Client: How does a binder grip a helical surface where greasy side chains sit among tyrosines and arginines? My target is a BTB domain-containing protein from Triticinae, possibly just one domain of it, and my binder is a 70-residue minibinder.

The target sequence is MQPAVFRALLHFIYTDSLPGGEDEDTEMAQLLLVAADRYAMERLKLVCQSILCKDLNVDTVATTLALADQHNCDELKDGCLEFIEISDTNAMDDVVATQGFKDLKVTCPSLIVDALEKRRKFRKA

The starting binder is QEEARAERKFRLTERIFRMMAEELSPEEFLEALKEAREVLREILPPESSEEAERIERVLDELEERIERRQ

In silico complex, binder last:
């Protein structure tokens, strides 16, 4: 576990807040989500999900989707799927080009199928 | 209610450190202890010495245990 992640965990336990508040970067929020799930810190887990959902973008959505599925974050998972569903062609091309998406195709192709099917239905409307 | 919150914070913190002691190598765990002591000094005021002392005793115990295993 990275020292910065560990410092943020302790900070949260004693202050009920993160050092960066709602402005924690995406990488930190992802690492904190994993740690919060590992140590059963349910309130921190919800805070991390909120930050990640707010900060979704083409560079982060595939990795965040994978984490949400792995760590049973149903609302975050739905947010990631919705992001992909409503993305225009250019944004979707950027998503597909990310390493997170390439990794997801190997590790959990059913998530890819779900996302693409929702997108197909949305774009036909 | 404040006593109950303080106890929950202590129990959660203790559980995390005991899990880390089992999961990390001795070198990794001793480094984590160093970080923890620094953070606790930053966020717990000097006047809250009782809370700090409870955690410090757990950290001292775990550090001593790890050093004996080496």
């Amino acid at each position: 576990m990275q020292p910065a992640v560990f410092r943020a965990l302790l900070h949260f336990i004693y202050t009920d807040s993160l050092p960066g508040g709602e402005d924690e970067d995406t990488e930190m929020a992802q690492l904190l989500l994993v740690a919060a799930d590992r140590y059963a810190m349910e309130r921190l887990k919800l805070v991390c999900q909120s930050i990640l959902c707010k900060d979704l973008n083409v560079d982060t959505v595939a990795t965040t989707l994978a984490l949400a599925d792995q760590h049973n974050c149903d609302e975050l998972k739905d947010g990631c799927l919705e992001f992909i569903e409503i993305s225009d062609t250019n944004a979707m091309d950027d998503v597909v080009a990310t390493q997170g998406f390439k990794d997801l195709k190997v590790t959990c192709p059913s998530l890819i199928v779900d996302a693409l099917e929702k997108r197909r239905k949305f774009r036909k409307a | 209610q404040e006593e109950a919150r303080a106890e929950r914070k202590f129990r959660l913190t203790e559980r995390i450190f005991r899990m880390m002691a089992e999961e990390l190598s001795p070198e990794e765990f001793l480094e984590a202890l160093k970080e923890a002591r620094e953070v606790l000094r930053e966020i717990l005021p000097p006047e809250s010495s009782e809370e700090a002392e409870r955690i410090e005793r757990v950290l001292d115990e775990l550090e001593e245990r790890i050093e004996r295993r080496q």

Consultant: It has to cover nonpolar surface while leaving polar groups a partner or access to water. Every structure and binding effect here is computed, not measured. The binder's first two helices lie across the target's Phe6, Leu10, Ile13, Tyr14 and Tyr39, with glutamates meeting its Arg7 and Arg38. Each variant mutates the binder and is compared with the parent, the best design so far.

Client: What happens with arginine 15 to isoleucine and methionine 19 to leucine?

Consultant: Predicted binding is greatly reduced, and no reliable pose emerges. In the parent, Arg15 hydrogen-bonds to the backbone of target Tyr39, while Met19 rests against that residue. Isoleucine's side chain cannot make that bond, though either mutation could be responsible.

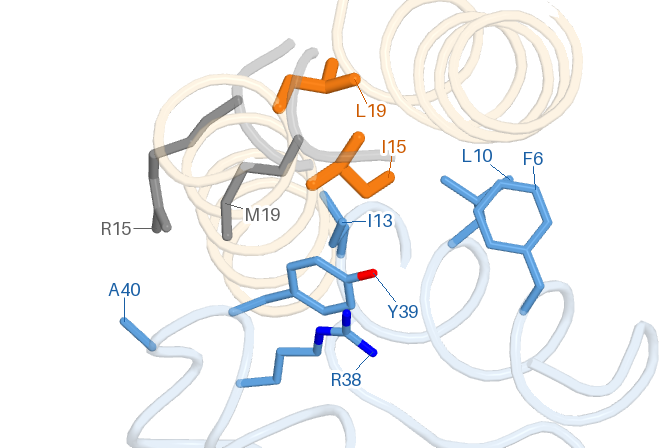
Arginine 15 to isoleucine and methionine 19 to leucine, overlaid on the parent's pose near target Arg38 and Tyr39, with old side chains gray, new ones orange and target residues blue. Each close-up shows one of several predicted models, with close polar atoms joined by dashes; the discussion ignores those that don't recur across predictions.

Client: And methionine 20 to leucine with glutamate 56 to arginine?

Consultant: Predicted binding is essentially unchanged, so the parent stays. Leu20 keeps methionine's contact with target Phe6 but loses Met1, which may be dispensable. Position 56, on the third helix, has no lasting target contact either way.

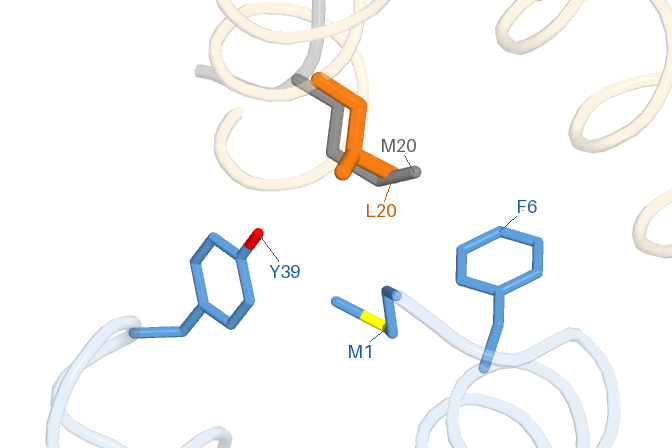
Methionine 20 to leucine, beside target Met1 and Phe6.

Client: How about lysine 9 to valine and isoleucine 43 to aspartate?

Consultant: That pair reduces predicted binding. Val9 still touches target Ile13 and Tyr14, but Asp43 keeps only His11, losing isoleucine's contact with Tyr14. A charge probably covers that ring poorly.

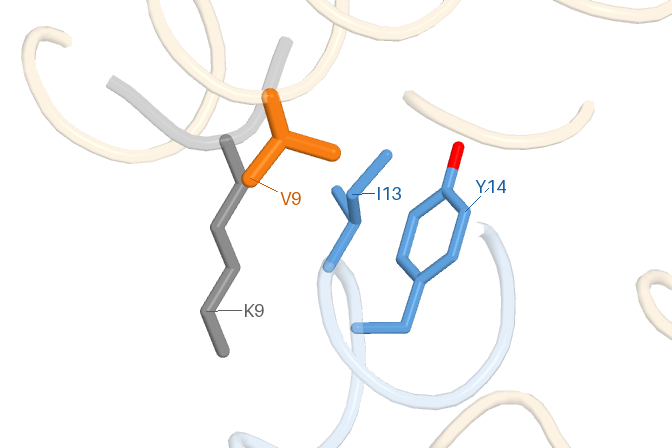
Lysine 9 to valine, beside target Ile13 and Tyr14.

Client: Isoleucine 16 to threonine, with isoleucine 55 to asparagine?

Consultant: Predicted binding is sharply reduced, leaving no trustworthy pose. Ile16 leans on target Tyr39, and Ile55 grazes Tyr14. Both replacements are polar, which could disturb the interface or the binder's own packing.

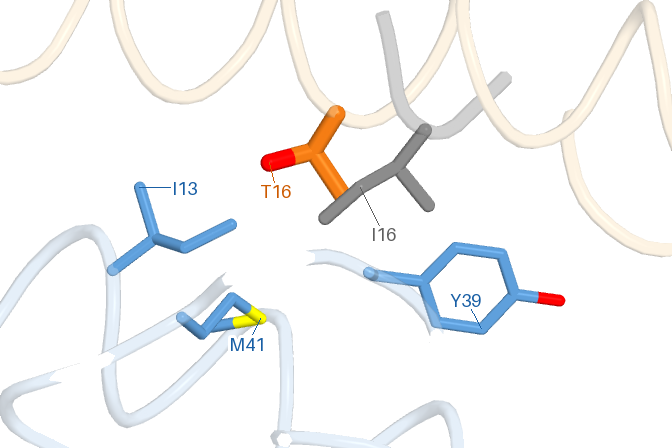
Isoleucine 16 to threonine, near target Ile13, Tyr39 and Met41.

Client: What of threonine 13 to glutamine and glutamate 42 to phenylalanine?

Consultant: Predicted binding is greatly reduced, and the pose is uncertain. The parent's Thr13 hydrogen-bonds to target Tyr14, and Glu42 pairs with target Arg7. Phenylalanine cannot form that salt bridge, and glutamine may fit poorly.

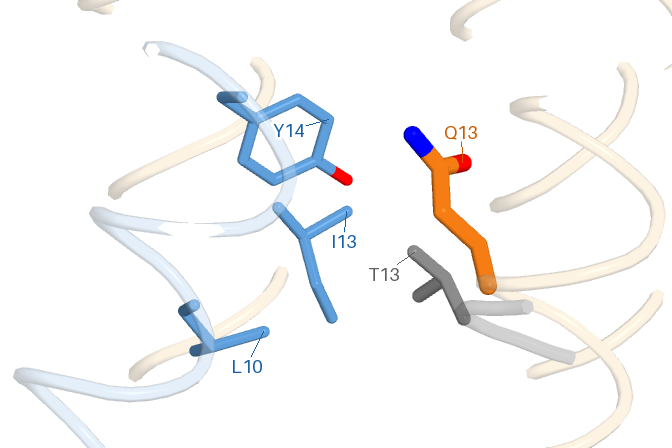
Threonine 13 to glutamine, near target Leu10, Ile13 and Tyr14.

Client: Take threonine 13 to valine, valine 39 to alanine and glutamate 64 to arginine.

Consultant: Predicted binding is improved, and this becomes the parent. Val13 trades the hydrogen bond for nonpolar contact with target Ile13 and Tyr14. Ala39 keeps target Arg7 but releases Leu10, which binder Ile43 picks up and Phe17 loses. Arg64 makes no stable contact. Replacing a hydroxyl with a methyl plausibly suits this greasy patch, but the three mutations share the credit.

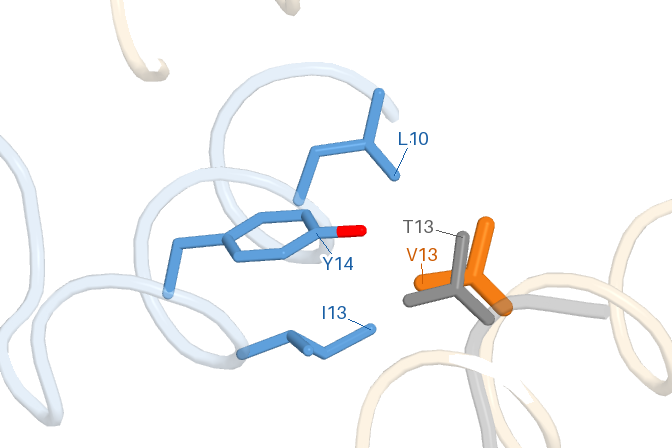
Threonine 13 to valine, beside target Leu10, Ile13 and Tyr14.

Client: Now lysine 9 to arginine, arginine 15 to tyrosine and isoleucine 16 to valine?

Consultant: Together they reduce predicted binding. Arg9 and Val16 keep their predecessors' partners. Tyr15 lies against target Tyr39 without arginine's backbone hydrogen bond, a possible source of the loss.

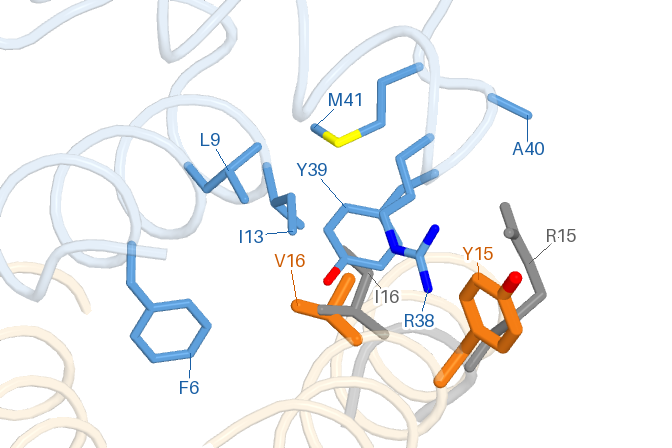
Isoleucine 16 to valine and arginine 15 to tyrosine, near target Arg38 and Tyr39.

Client: Valine 13 to leucine and phenylalanine 17 to valine?

Consultant: Predicted binding is about the same, and neither is kept. Leu13 holds target Tyr14 but loses Ile13. Val17 only brushes target Phe6, which binder Ala32 now contacts, so an aromatic ring at 17 seems optional.

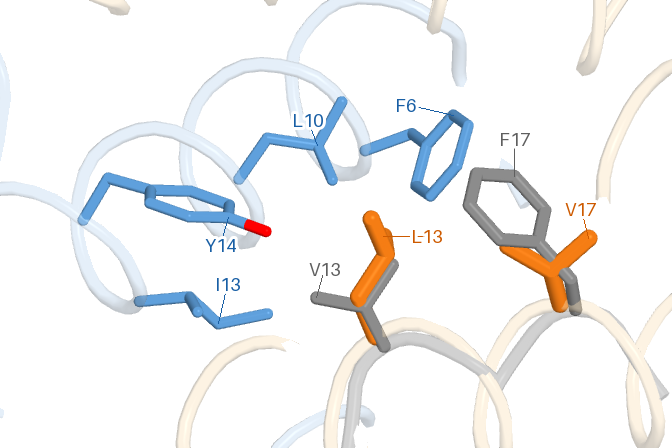
Valine 13 to leucine and phenylalanine 17 to valine, near target Phe6, Ile13 and Tyr14.

Client: Consider methionine 20 to phenylalanine, glutamate 23 to methionine and glutamate 38 to leucine.

Consultant: The result is a large reduction in predicted binding. Phe20 keeps target Phe6 but loses Met1. The salt bridges from Glu23 to target Arg38 and from Glu38 to target Arg7 both vanish, and neither replacement finds a steady partner. Extra packing on Phe6 apparently cannot compensate.

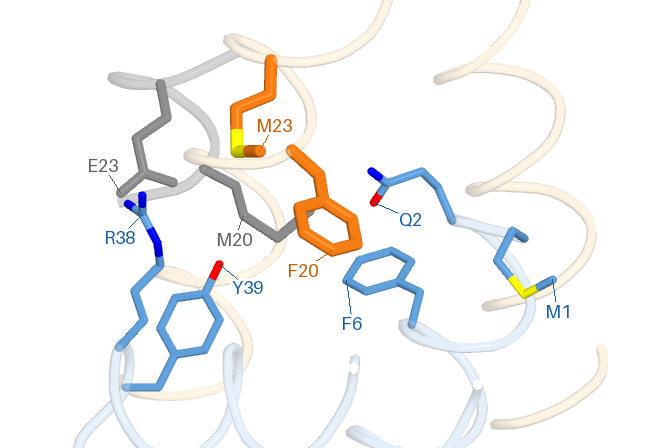
Methionine 20 to phenylalanine and glutamate 23 to methionine, near target Phe6 and Arg38.

Client: Isoleucine 16 to valine, with methionine 19 to arginine?

Consultant: Predicted binding is strongly reduced. Both positions still touch target Tyr39, and Arg19 adds a hydrogen bond to the backbone of target Arg38. However, it also brings positive charge near that arginine, and repulsion may outweigh the bond.

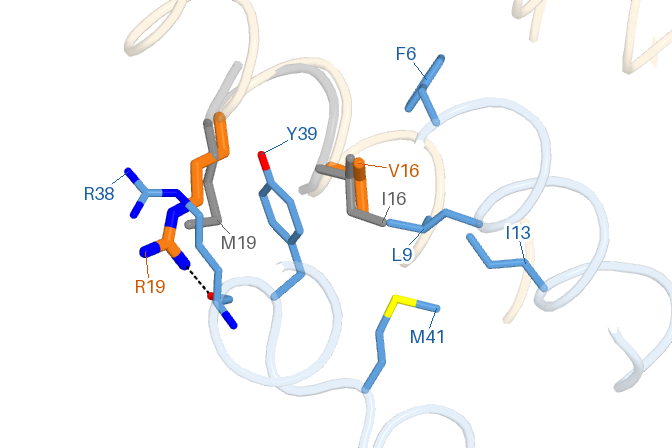
Isoleucine 16 to valine and methionine 19 to arginine, near target Arg38 and Tyr39.

Client: What about lysine 9 to glutamine, isoleucine 16 to valine and leucine 44 to glutamine?

Consultant: Predicted binding is reduced. Gln9 and Val16 retain their contacts, but Gln44, in the loop after the second helix, gives up leucine's hold on target Tyr14. Uncovering that ring may matter, though contacts with target Met41 and Arg7 also lapse elsewhere.

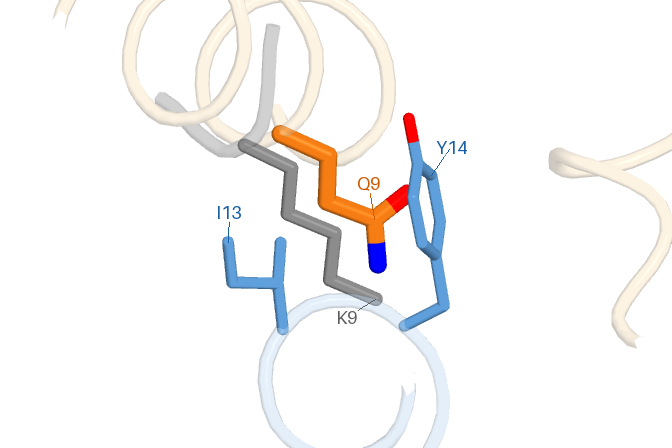
Lysine 9 to glutamine, beside target Ile13 and Tyr14.

Client: Arginine 15 to lysine, phenylalanine 17 to tryptophan and glutamate 35 to threonine?

Consultant: This variant has reduced predicted binding. Lys15 keeps the charge but loses the backbone bond to target Tyr39. Trp17 still meets target Phe6, while Thr35 keeps Pro3 and drops the salt bridge to Arg7. Any of the three could contribute.

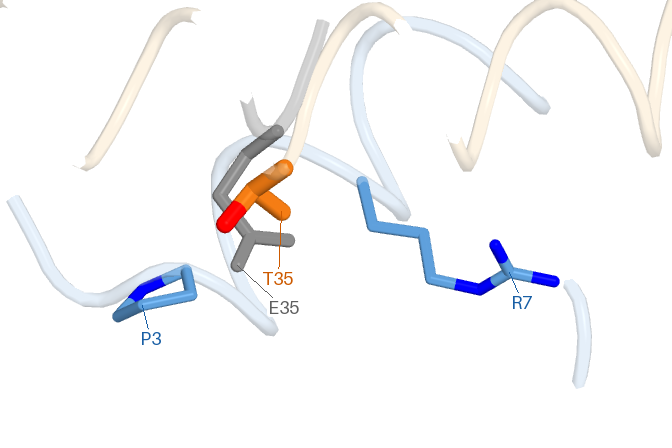
Glutamate 35 to threonine, beside target Pro3 and Arg7.

Client: And alanine 36 to phenylalanine with isoleucine 43 to alanine?

Consultant: Predicted binding is greatly reduced. Position 36 shifts from target Phe6 to Leu10 and Tyr14. Ala43 abandons target Leu10, His11 and Tyr14, just skimming Thr15. Adding bulk in one place while removing it in another seems to displace the binder.

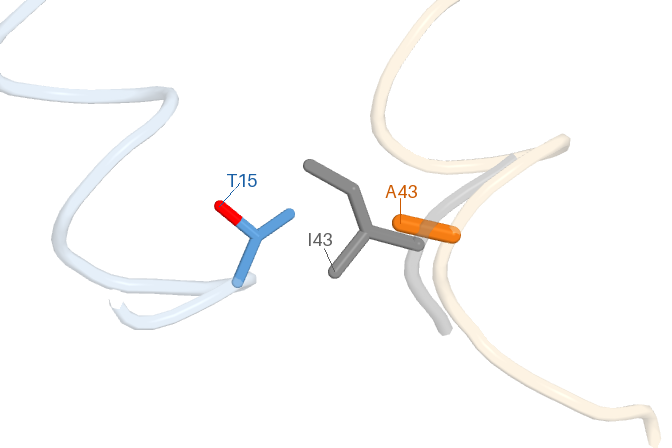
Isoleucine 43 to alanine, near target Thr15, with the parent overlaid on the new pose.

Client: Leucine 40 to valine and leucine 44 to phenylalanine?

Consultant: These leave predicted binding roughly unchanged, and the parent stands. Both leucines touch target Tyr14. Val40 loses that contact while Phe44 maintains it, perhaps covering enough of the ring to compensate.

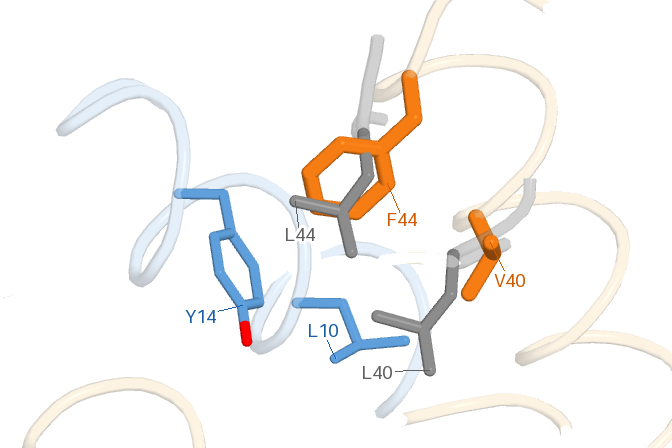
Leucine 44 to phenylalanine and leucine 40 to valine, near target Leu10 and Tyr14.

Client: Valine 13 to glutamate, with phenylalanine 17 to tryptophan?

Consultant: Predicted binding is heavily reduced, with no dependable pose. Glutamate would put a charge where valine meets target Ile13 and Tyr14. That is the likelier culprit, since an earlier variant with Trp17 still docks against target Phe6.

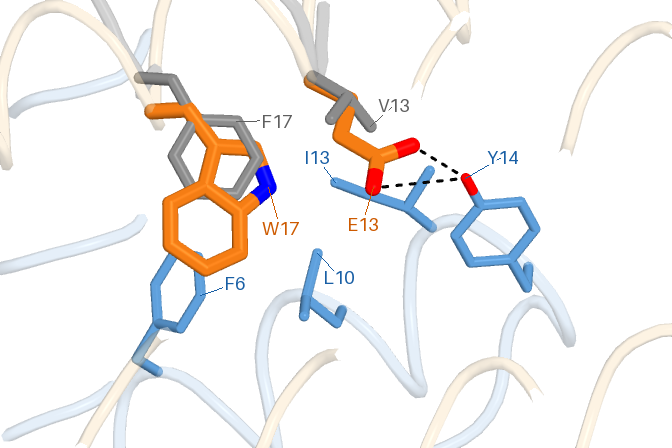
Valine 13 to glutamate and phenylalanine 17 to tryptophan, near target Phe6, Ile13 and Tyr14.

Client: Phenylalanine 10 to leucine and phenylalanine 17 to leucine?

Consultant: Predicted binding is improved, and both pass into the new parent. Position 10 goes from no lasting contact to grazing target Tyr14, and Leu17 meets target Phe6 as phenylalanine does. Such similar contacts do not explain the gain.

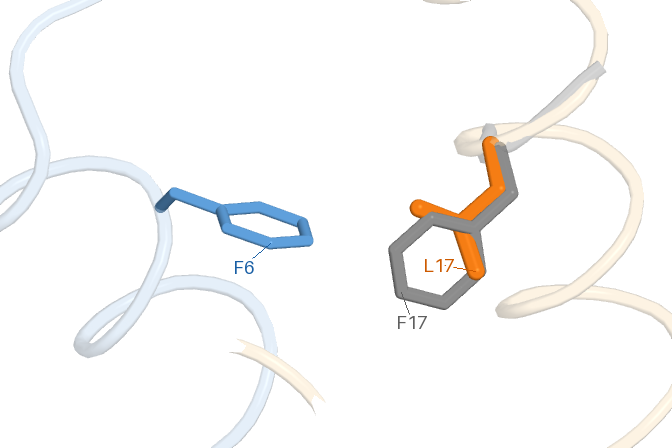
Phenylalanine 17 to leucine, beside target Phe6.

Client: Alanine 32 to isoleucine and glutamate 35 to alanine?

Consultant: The pair improves predicted binding and is carried forward. Ala32 hardly reaches target Phe6, whereas Ile32 sits against both Pro3 and Phe6. Ala35 keeps target Pro3 and adds contact with Arg7. Fuller nonpolar coverage here is a plausible reason, though neither mutation is isolated.

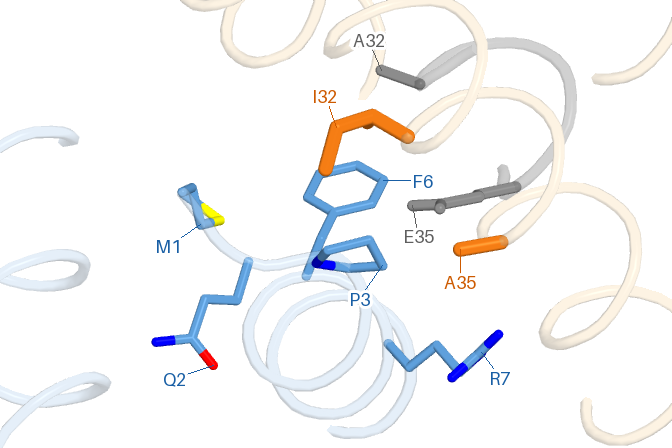
Glutamate 35 to alanine and alanine 32 to isoleucine, near target Pro3, Phe6 and Arg7.

Client: Isoleucine 16 to valine with isoleucine 55 to leucine?

Consultant: Predicted binding is effectively unchanged, so neither is adopted. Val16 stays on target Tyr39. Leu55 makes fuller contact with target Tyr14, while binder Leu40 loses it. This suggests that the losses in earlier Val16 variants owe more to the accompanying mutations.

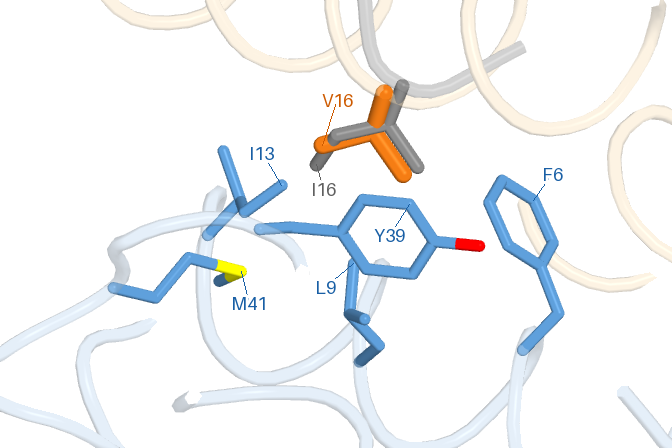
Isoleucine 16 to valine, near target Ile13 and Tyr39.

Client: Which design is best overall?

Consultant: The current parent, with a confidently modelled interface and greatly improved predicted binding over the start. It carries Leu10, Val13, Leu17, Ile32, Ala35, Ala39 and Arg64.

Its sequence is QEEARAERKLRLVERILRMMAEELSPEEFLEILKAAREALREILPPESSEEAERIERVLDELERRIERRQ

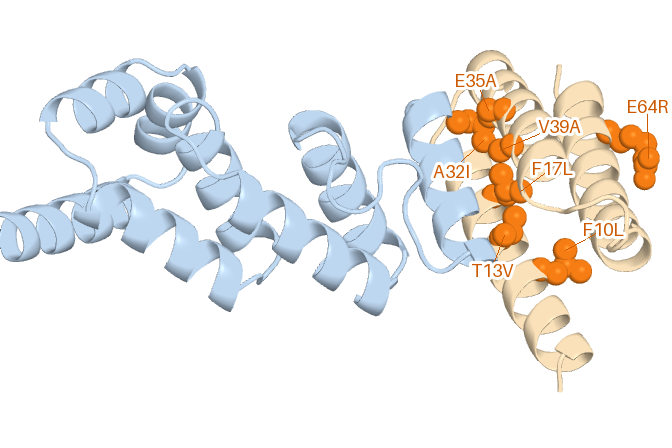
The whole final complex, with the target pale blue, the binder pale orange and side chains differing from the start as orange spheres.

Client: So what does this target want from a binder?

Consultant: The predictions favor a nonpolar center with charged partners at its edges, though mutations come in groups, so individual roles are inferred. Around target Leu10, Ile13 and Tyr14, they favor valine at binder position 13, isoleucine at 43 and a large hydrophobic residue at 44. Around target Pro3 and Phe6, they favor Leu17, Met20 and Ile32, with small alanines at 35 and 36. Target Tyr39 suits nonpolar residues at 16 and 19, plus Arg15 to bond with its backbone, while binder Glu23 and Glu38 pair with target Arg38 and Arg7.

They argue against charge at binder positions 13 and 43, polar residues at 16 and 44, a positive charge at 19, removing both of those glutamates, and enlarging 36 while shrinking 43.